# A helical minibinder against bacterial cytidine deaminase

## The starting design

The starting design is an 88-residue helical minibinder that rests its first helix across a largely loop-built surface of a bacterial cytidine deaminase. Structures and binding outcomes here are all computed, with each outcome judged from a predicted interface and none measured.

Target sequence: MTGRDKEILVEKALEARRFSYVPYSGFRVGAALLAKDGRIITGCNIENASYTPTNCAERTAVFKAVSEGILDFEAIAIAGGPGLEPPGDFAPPCGVCRQVLMEFCDPDRFLVLLCKGDKTWKEFTLAELLPLGFSGKNLEG

Starting binder sequence: SDYAIHKLTHKLIMRASYGQLSFEVLKRLIDEMAEENGYGYLSQDDLKEIFRFVRDNVFSDDQEEFFQRLLQLLREAVERANRRKHHQ

Folding the sequences together gives this model.
Amino acid sequence: MTGRDKEILVEKALEARRFSYVPYSGFRVGAALLAKDGRIITGCNIENASYTPTNCAERTAVFKAVSEGILDFEAIAIAGGPGLEPPGDFAPPCGVCRQVLMEFCDPDRFLVLLCKGDKTWKEFTLAELLPLGFSGKNLEG
Amino acid sequence: SDYAIHKLTHKLIMRASYGQLSFEVLKRLIDEMAEENGYGYLSQDDLKEIFRFVRDNVFSDDQEEFFQRLLQLLREAVERANRRKHHQ
């Protein structure tokens, strides 16, 4: 994955925030998921009044890709912050979203780009973000 | 009203879930809700209690219970603030 590929993914995540359905919190999260075949699948957070049915941007992107038969992923970019203004801080994925990524991704190879509105980012592998958890490798062996 | 407190509950949880909730941010969000709705300001003790509750529970296994307990904690704090404002 080149630096330009990362820049494009970051831009897509920032753009995806515009579509968030956040009438309760106003906290907009965008995600851009890169499939190994080069397709980019975006997602945004979708709130629910009762809270727990709320779907995060990362999970929206993964479920959209999987529902279309895309199972192999290389990276995700995530941008989160209040309102439509450029995000001033990084928004690490919550524990549930990390576990959803774990189901489909090699934790030692899959990249997570946490990005800000100035289009800067930090890179992590999924393993660097997770506490001890389950993966397909654990279940195979 | 209750809708304002409900929205505030979502705001605090979302900020905390993404590591973007400090005491100062919490106080600002609560003060803004109070100002927008003509409520009294929450006491420092109530603000501290709410902050600790969110910090300690945002990643709990029972997210529905967490949401409902936070909502109730905020309702009670707003009620206390409004009684103080009403009596001046």

At one end of the binder's helix 1, H6, K7, H10 and K11 gather around the target's Y24, S25 and A49. Further along, binder M14, R15 and Y18 surround target F27, and Q20, in the following loop, hydrogen-bonds to the target backbone at G80 and F90. From helix 4, binder Q63 and F67 join H10 and I13 against target Y51, while E64 hydrogen-bonds to target T52.

Every change is to the binder, and each trial is compared with the parent sequence, the best design up to that point.

## Helix 4 and the end of helix 1

Trial 1 makes two changes in helix 4: E64A removes the hydrogen bond to target T52, and F67M replaces the ring lying against target Y51. Predicted binding is reduced. A64 only grazes the threonine, and although M67 still meets the tyrosine, binder Q63 loses its hydrogen bond there. Either change could have loosened this edge of the interface.

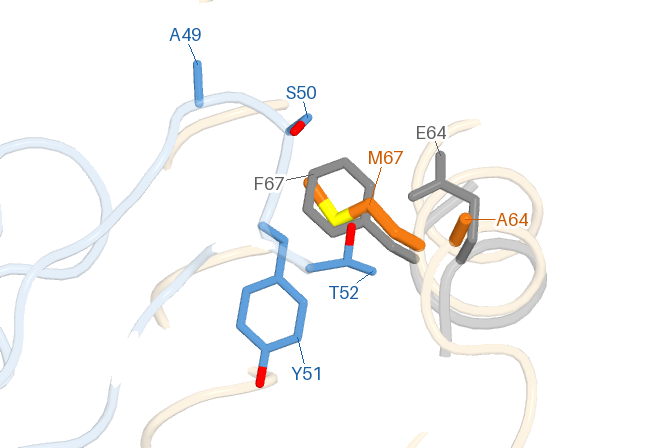
F67M and E64A beside target Y51 and T52, with old side chains in gray, new ones in orange and target residues in blue. Dashes in these pictures mark polar contacts in a single prediction; a bond that most other predictions lack is treated as absent in the text.

Trial 2 pairs Y18R with E64R. Y18 lies against target F27, V29, A91 and P92, and E64 bonds to target T52. Predicted binding is greatly improved, and both changes enter the parent sequence. R18 keeps the contacts with target F27, V29 and A91 while adding a salt bridge to target E58 and a hydrogen bond to the backbone of P92. Arginine plausibly suits this pocket because its long stem can follow nonpolar walls and deliver a charge to the acid. R64 hardly reaches the target, though its share of the gain is not isolated.

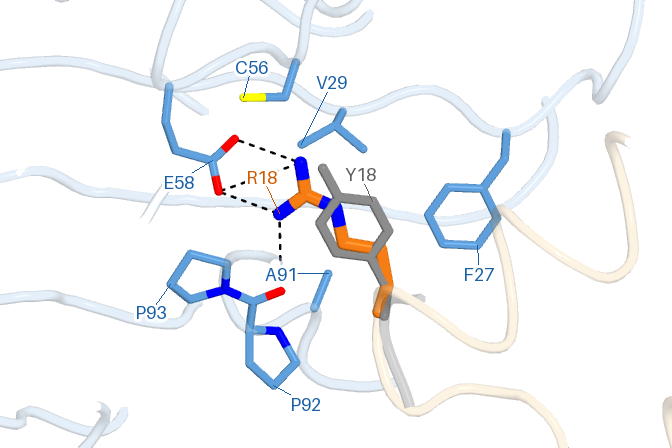
Y18R among target F27, V29, E58, A91 and P92.

Trial 3 combines K7R, at a helix 1 lysine that brushes target P23 and Y24, with R18F, at the arginine paired with target E58. The result is greatly reduced predicted binding, and the binder can no longer be placed reliably. Phenylalanine offers neither a charge nor a side-chain hydrogen bond, making R18F the likelier cause.

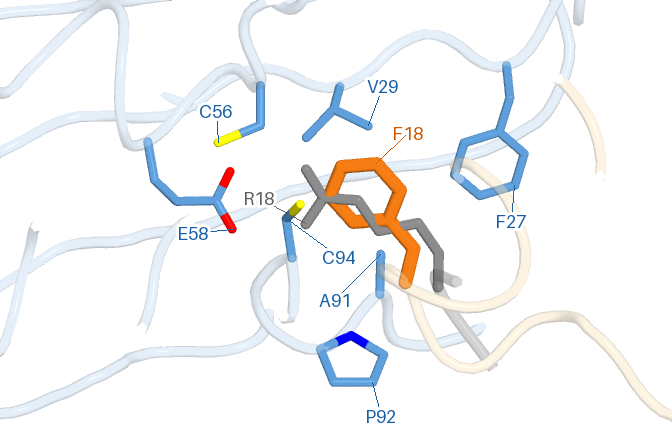
R18F near target F27, V29, E58 and P92.

## The aromatic contacts and flanking loops

Trial 4 introduces K7V, H10I and F67V. K7 skims target P23 and Y24; H10 contacts target Y24, S25, A49 and Y51, bonding to the A49 backbone; F67 rests on target Y51. Predicted binding is reduced. V7 remains marginal and V67 keeps its contact, but I10 loses target A49. Binder H6 also gives up packing with target Y24 and A49, and Q63 loses its hydrogen bond. Short, branched side chains may fill this region less well than rings do.

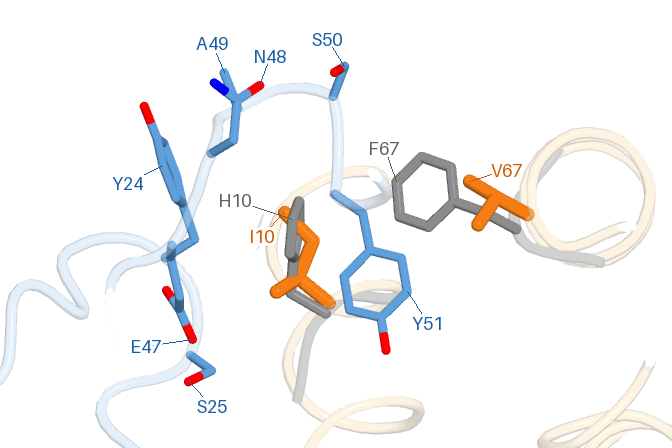
H10I and F67V around target Y24, S25, A49 and Y51.

Trial 5 alters two loops, with Q20T and F59L. Q20 touches target F27 and bonds to the backbone of G80 and F90, whereas F59 only skirts target G95. Together they leave predicted binding reduced. L59 finds target F134 and binder Y3 gains target Y24, but T20 retains just a faint contact with target F90. Threonine is probably too short to make glutamine's backbone bonds.

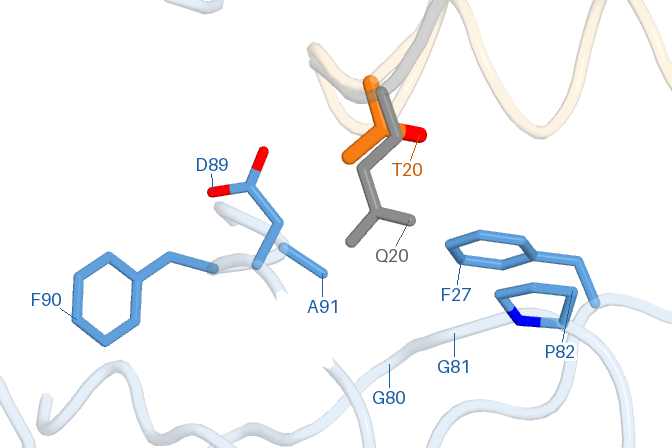
Q20T beside target F27, G80 and F90.

In trial 6, R15A shortens a helix 1 side chain lying on target F27 and P82, and R18L replaces the partner of target E58. Predicted binding is sharply reduced, with no dependable placement of the binder. As in trial 3, a purely nonpolar residue at position 18 accompanies the loss, although stripping back position 15 may contribute.

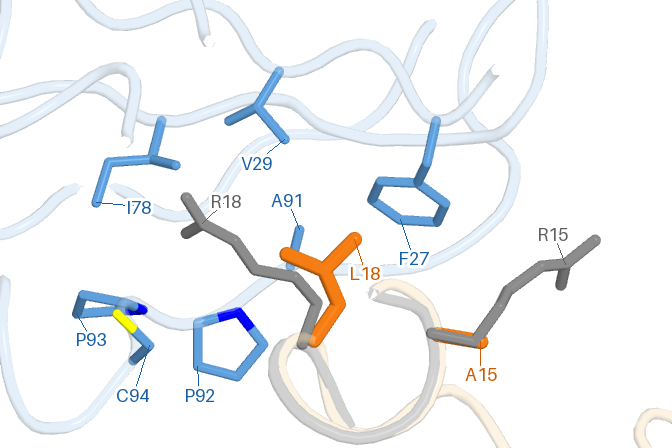
R18L and R15A near target F27, V29 and P92, with the variant laid onto the parent's pose.

Trial 7 brings together F59Y, Q63I and F67Q. F59 is at the fringe of target G95, Q63 hydrogen-bonds to target Y51, and F67 leans on that same tyrosine. This set greatly reduces predicted binding. Neither Y59 nor I63 holds a lasting contact, Q67 stays against the tyrosine, and binder H6 slips from target Y24. Losing both a hydrogen bond and an aromatic partner at target Y51 is a reasonable explanation.

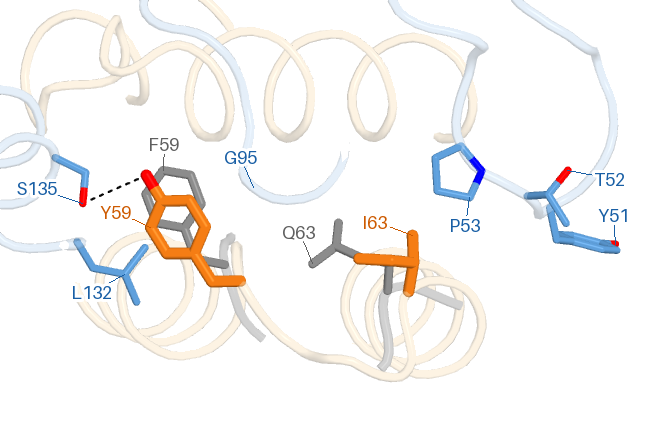
F59Y and Q63I near target Y51, T52 and G95.

Trial 8 tries R18Y at the salt bridge to target E58, along with Q44E at a helix 3 position off the interface. Predicted binding comes out reduced. E44 stays clear of the target, while Y18 fills the pocket and hydrogen-bonds to target E58 but lacks the bond to the P92 backbone. With R64 still present, this suggests that R18 drove much of the gain in trial 2, and that a neutral hydroxyl only partly replaces its charged group.

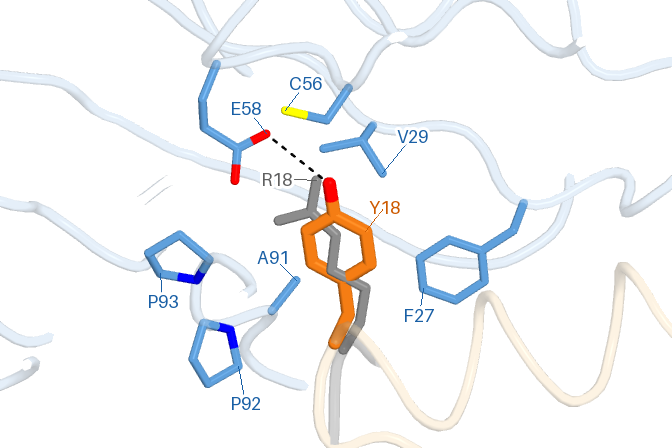
R18Y among target F27, V29, E58 and P92.

## Helix 1 and the loop beyond it

Trial 9 makes K7E and S17P in helix 1, where K7 lightly touches target P23 and Y24 and S17 lightly touches target P92 and C94. Predicted binding is heavily reduced. E7 remains peripheral and P17 settles against target C94, but their neighbours shift. Binder M14 and R18 leave target F27, and R15 leaves target P82; M14 instead meets target T54, and R18 bonds to the target's A91 backbone. Proline lacks the amide hydrogen used in helical bonding, so it probably distorts this stretch.

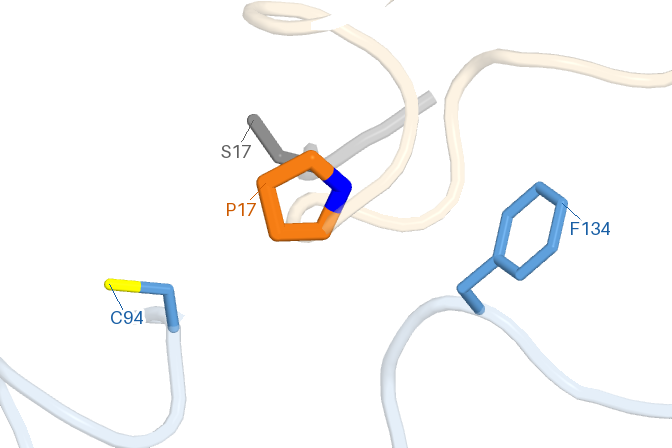
S17P next to target C94 and F134.

Trial 10 combines H10F, R15Y and F59D. H10 sits between target Y24 and Y51 and bonds to the A49 backbone, R15 covers target F27 and P82, and F59 grazes target G95. Predicted binding is improved, and all three changes are carried forward. F10 gives up target A49 but reaches E47, Y15 keeps the arginine's partners, and D59 meets target F134. Binder Y3 and K7 now lie against target Y24, and M14 against target Y51. The new rings may fit this aromatic surface more closely, though no single change can be credited.

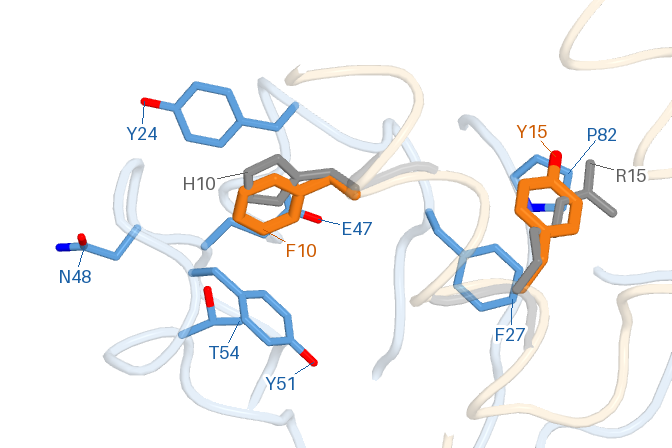
H10F and R15Y with target Y24, F27, E47, Y51 and P82.

Trial 11 tests S17D and G19Q where helix 1 gives way to a loop. S17 has glancing contacts with target P92, C94 and F134, and G19 with target S135. Predicted binding is essentially unchanged, so the parent sequence stays. D17 rests against target C94 and Q19 against target P92. These additions may be worth little, or one change may offset the other.

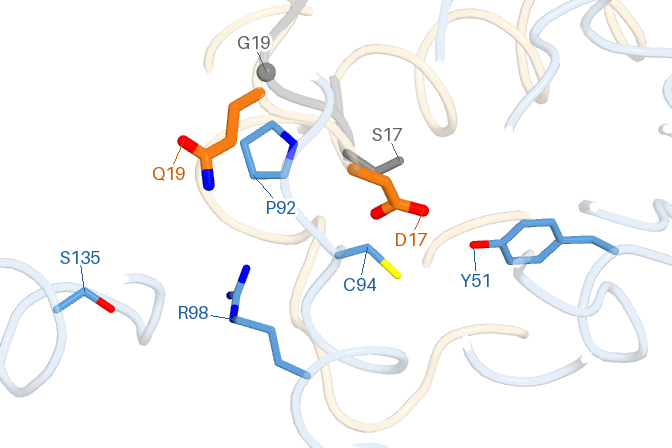
G19Q and S17D near target P92, C94 and S135.

Trial 12 again makes G19Q at the glycine near target S135, now with R64K at the helix 4 arginine that scarcely reaches target T52. Here predicted binding is improved, and the parent sequence takes both changes. Q19 lies on target P92, and K64 makes firmer contact with target T52. Either lysine supplies the gain, or glutamine brings a benefit that S17D masked in trial 11.

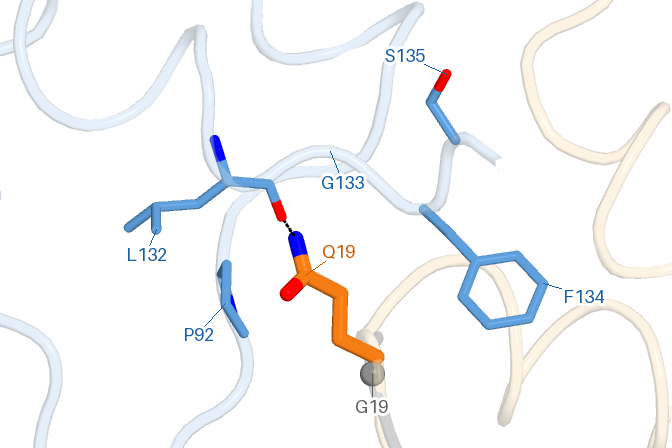
G19Q beside target P92, F134 and S135.

Trial 13 makes F10L, L21A and R55F. F10 contacts target Y24, S25, E47 and Y51; L21, in a loop, and R55, in helix 3, have no persistent target partners. Predicted binding is greatly reduced. A21 and F55 remain off the interface, and L10 loses target S25 and E47. Binder Y3 and H6 lose target Y24 and Y15 loses target P82, although Q63 gains packing with target Y51. As with isoleucine in trial 4, an aliphatic residue seems a poor substitute for a ring at position 10, but the other changes could also disturb the binder's fold.

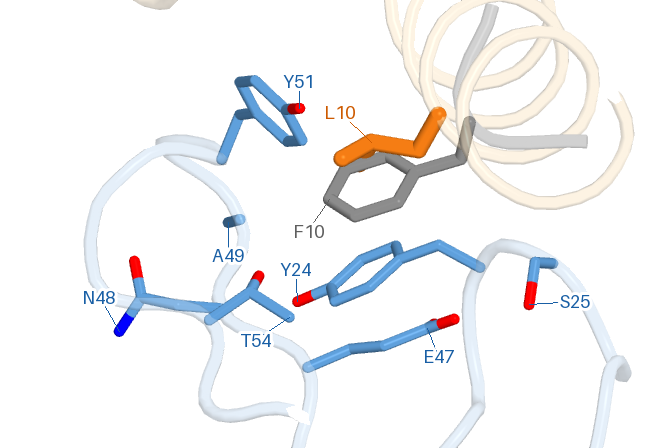
F10L among target Y24, S25, E47 and Y51.

Trial 14 returns to R18Y at the salt bridge with target E58, adding V54I at a noncontacting helix 3 position and K64E beside target T52. A large reduction in predicted binding follows. Y18 and E64 hydrogen-bond to target E58 and T52 respectively, I54 makes no contact, and binder M14 loses target Y51. The missing salt bridge is again a likely cost, and swapping two positive residues for a neutral and a negative one may compound it.

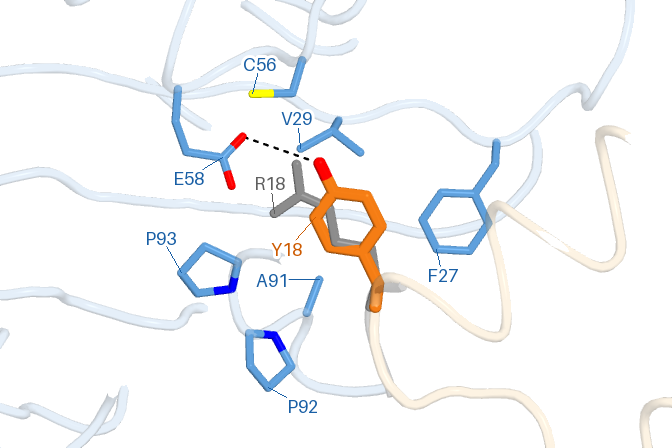
R18Y facing target E58, with F27, V29 and P92 nearby.

Trial 15 couples Q19Y, at the loop residue on target P92, with F67M, at the ring on target Y51. Predicted binding is reduced by a wide margin. Y19 swings to target F27 and D89, while binder Q20 loses target F27 and R18 trades packing on target A91 for a backbone bond. M67 keeps target Y51, but binder M14 loses it. The tyrosine may crowd its neighbours, though F67M also figured in the decline in trial 1.

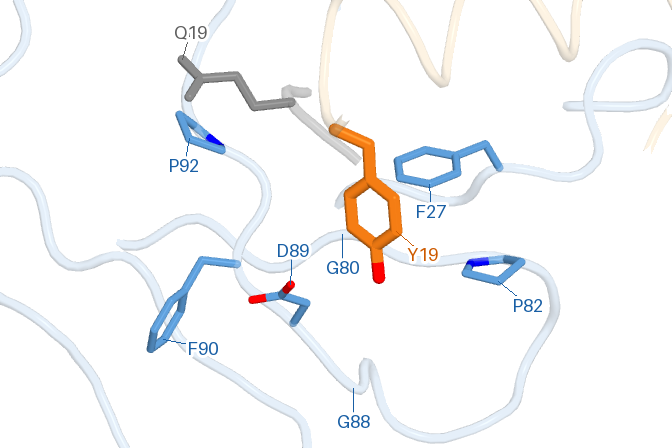
Q19Y near target F27, D89 and P92.

## Around target Y24, F27 and Y51

Trial 16 makes R55K away from the interface, K64N at the contact with target T52, and F67W against target Y51. Predicted binding is about unchanged, and the parent sequence is retained. K55 stays out of contact, N64 only brushes the threonine, and W67 keeps the tyrosine. Another aromatic ring therefore seems acceptable at position 67, and close contact from position 64 may be dispensable.

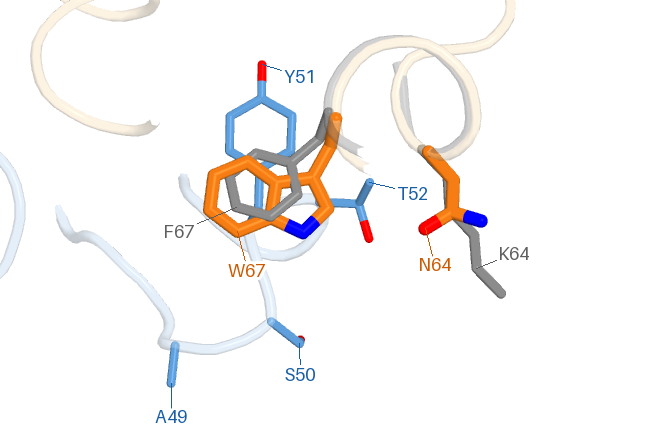
F67W and K64N beside target Y51 and T52.

Trial 17 introduces Y15E, A16V and R55W. Of the old residues, only Y15 steadily touches the target, at F27 and P82. The combination reduces predicted binding. E15 keeps target F27 but loses P82, V16 and W55 add no contacts, and binder M14 loses target Y51. Glutamate probably covers this nonpolar patch less well than tyrosine or the longer arginine.

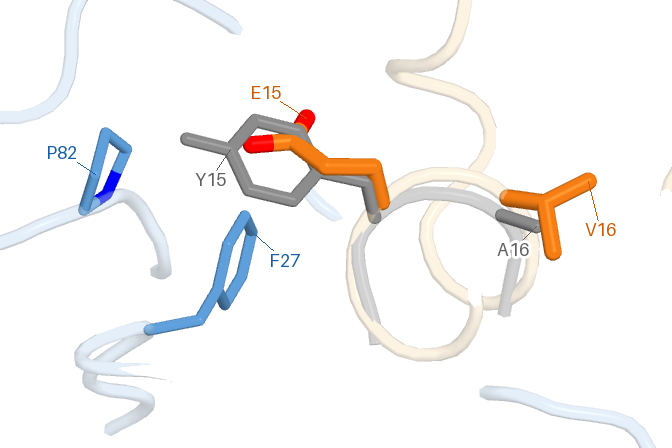
Y15E and A16V near target F27 and P82.

Trial 18 applies H6Y, I13D and F67K. H6 lies against target Y24 and A49 and bonds to the latter's backbone, while I13 and F67 both contact target Y51. Predicted binding is again reduced. Y6 preserves the histidine's interactions and K67 still reaches target Y51, but D13 falls out of contact. Binder Y3, F10 and M14 lose target Y24, E47 and Y51 respectively. Placing charges in the nonpolar cluster around target Y51 looks more costly than exchanging rings at position 6.

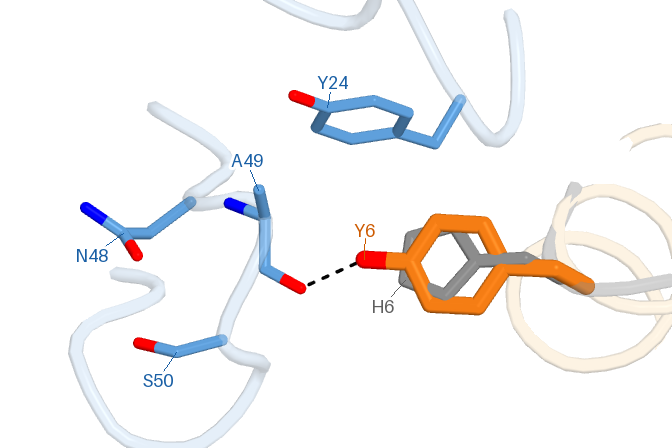
H6Y beside target Y24 and A49.

Trial 19 shortens two helix 1 residues: H6A, at the contact with target Y24 and A49, and K11S, at the contact with target S25. Predicted binding is strongly reduced. A6 no longer engages the target. S11 gains a hydrogen bond to the target's S25 backbone and binder F51 picks up target L139, but these apparently cannot make up for the lost ring, its backbone bond and the lysine's packing.

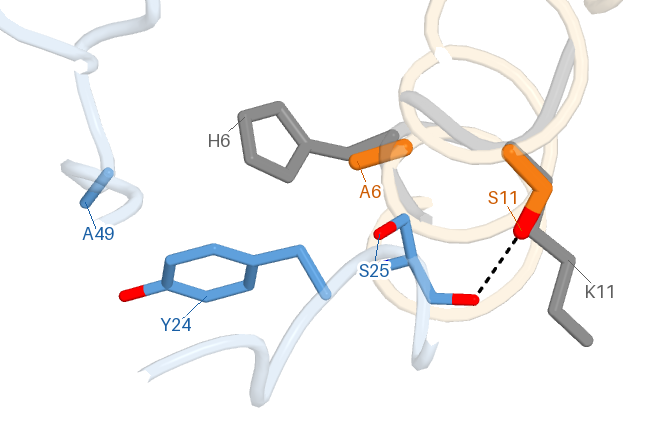
K11S and H6A near target Y24, S25 and A49.

## The whole interface

The best design is the one from trial 12, carrying H10F, R15Y, Y18R, G19Q, F59D and E64K relative to the start. Its predicted binding is greatly improved over the starting design, and its interface is modelled with confidence.

Final binder sequence: SDYAIHKLTFKLIMYASRQQLSFEVLKRLIDEMAEENGYGYLSQDDLKEIFRFVRDNVDSDDQKEFFQRLLQLLREAVERANRRKHHQ

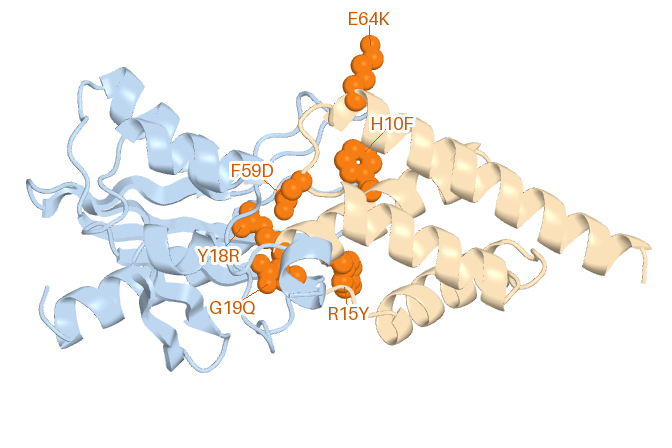
The final complex, with the target in pale blue, the binder in pale orange and side chains that differ from the start as orange spheres.

The predictions most clearly favor arginine at binder position 18, running past target F27, V29 and A91 to pair with E58. Tyrosine is a weaker substitute, and designs with phenylalanine or leucine there lose a reliable placement. Nearby, they favor a large side chain such as tyrosine at position 15 over target F27 and P82, glutamine at 19 on target P92, and glutamine at 20 to reach the target backbone.

Around target Y24 and Y51, the favored binder has a hydrogen-bonding ring at position 6, phenylalanine at 10, nonpolar I13 and M14, a hydrogen bond from Q63 and an aromatic residue at 67. The evidence is looser for K64 and for D59, which bonds to the target's G95 backbone in the final model.

Because every trial changes several residues, these preferences remain inferences. The predictions argue against proline at binder position 17, a bulky ring at 19, acids at 13 and 15, and trimming the side chains at 6, 10 and 20.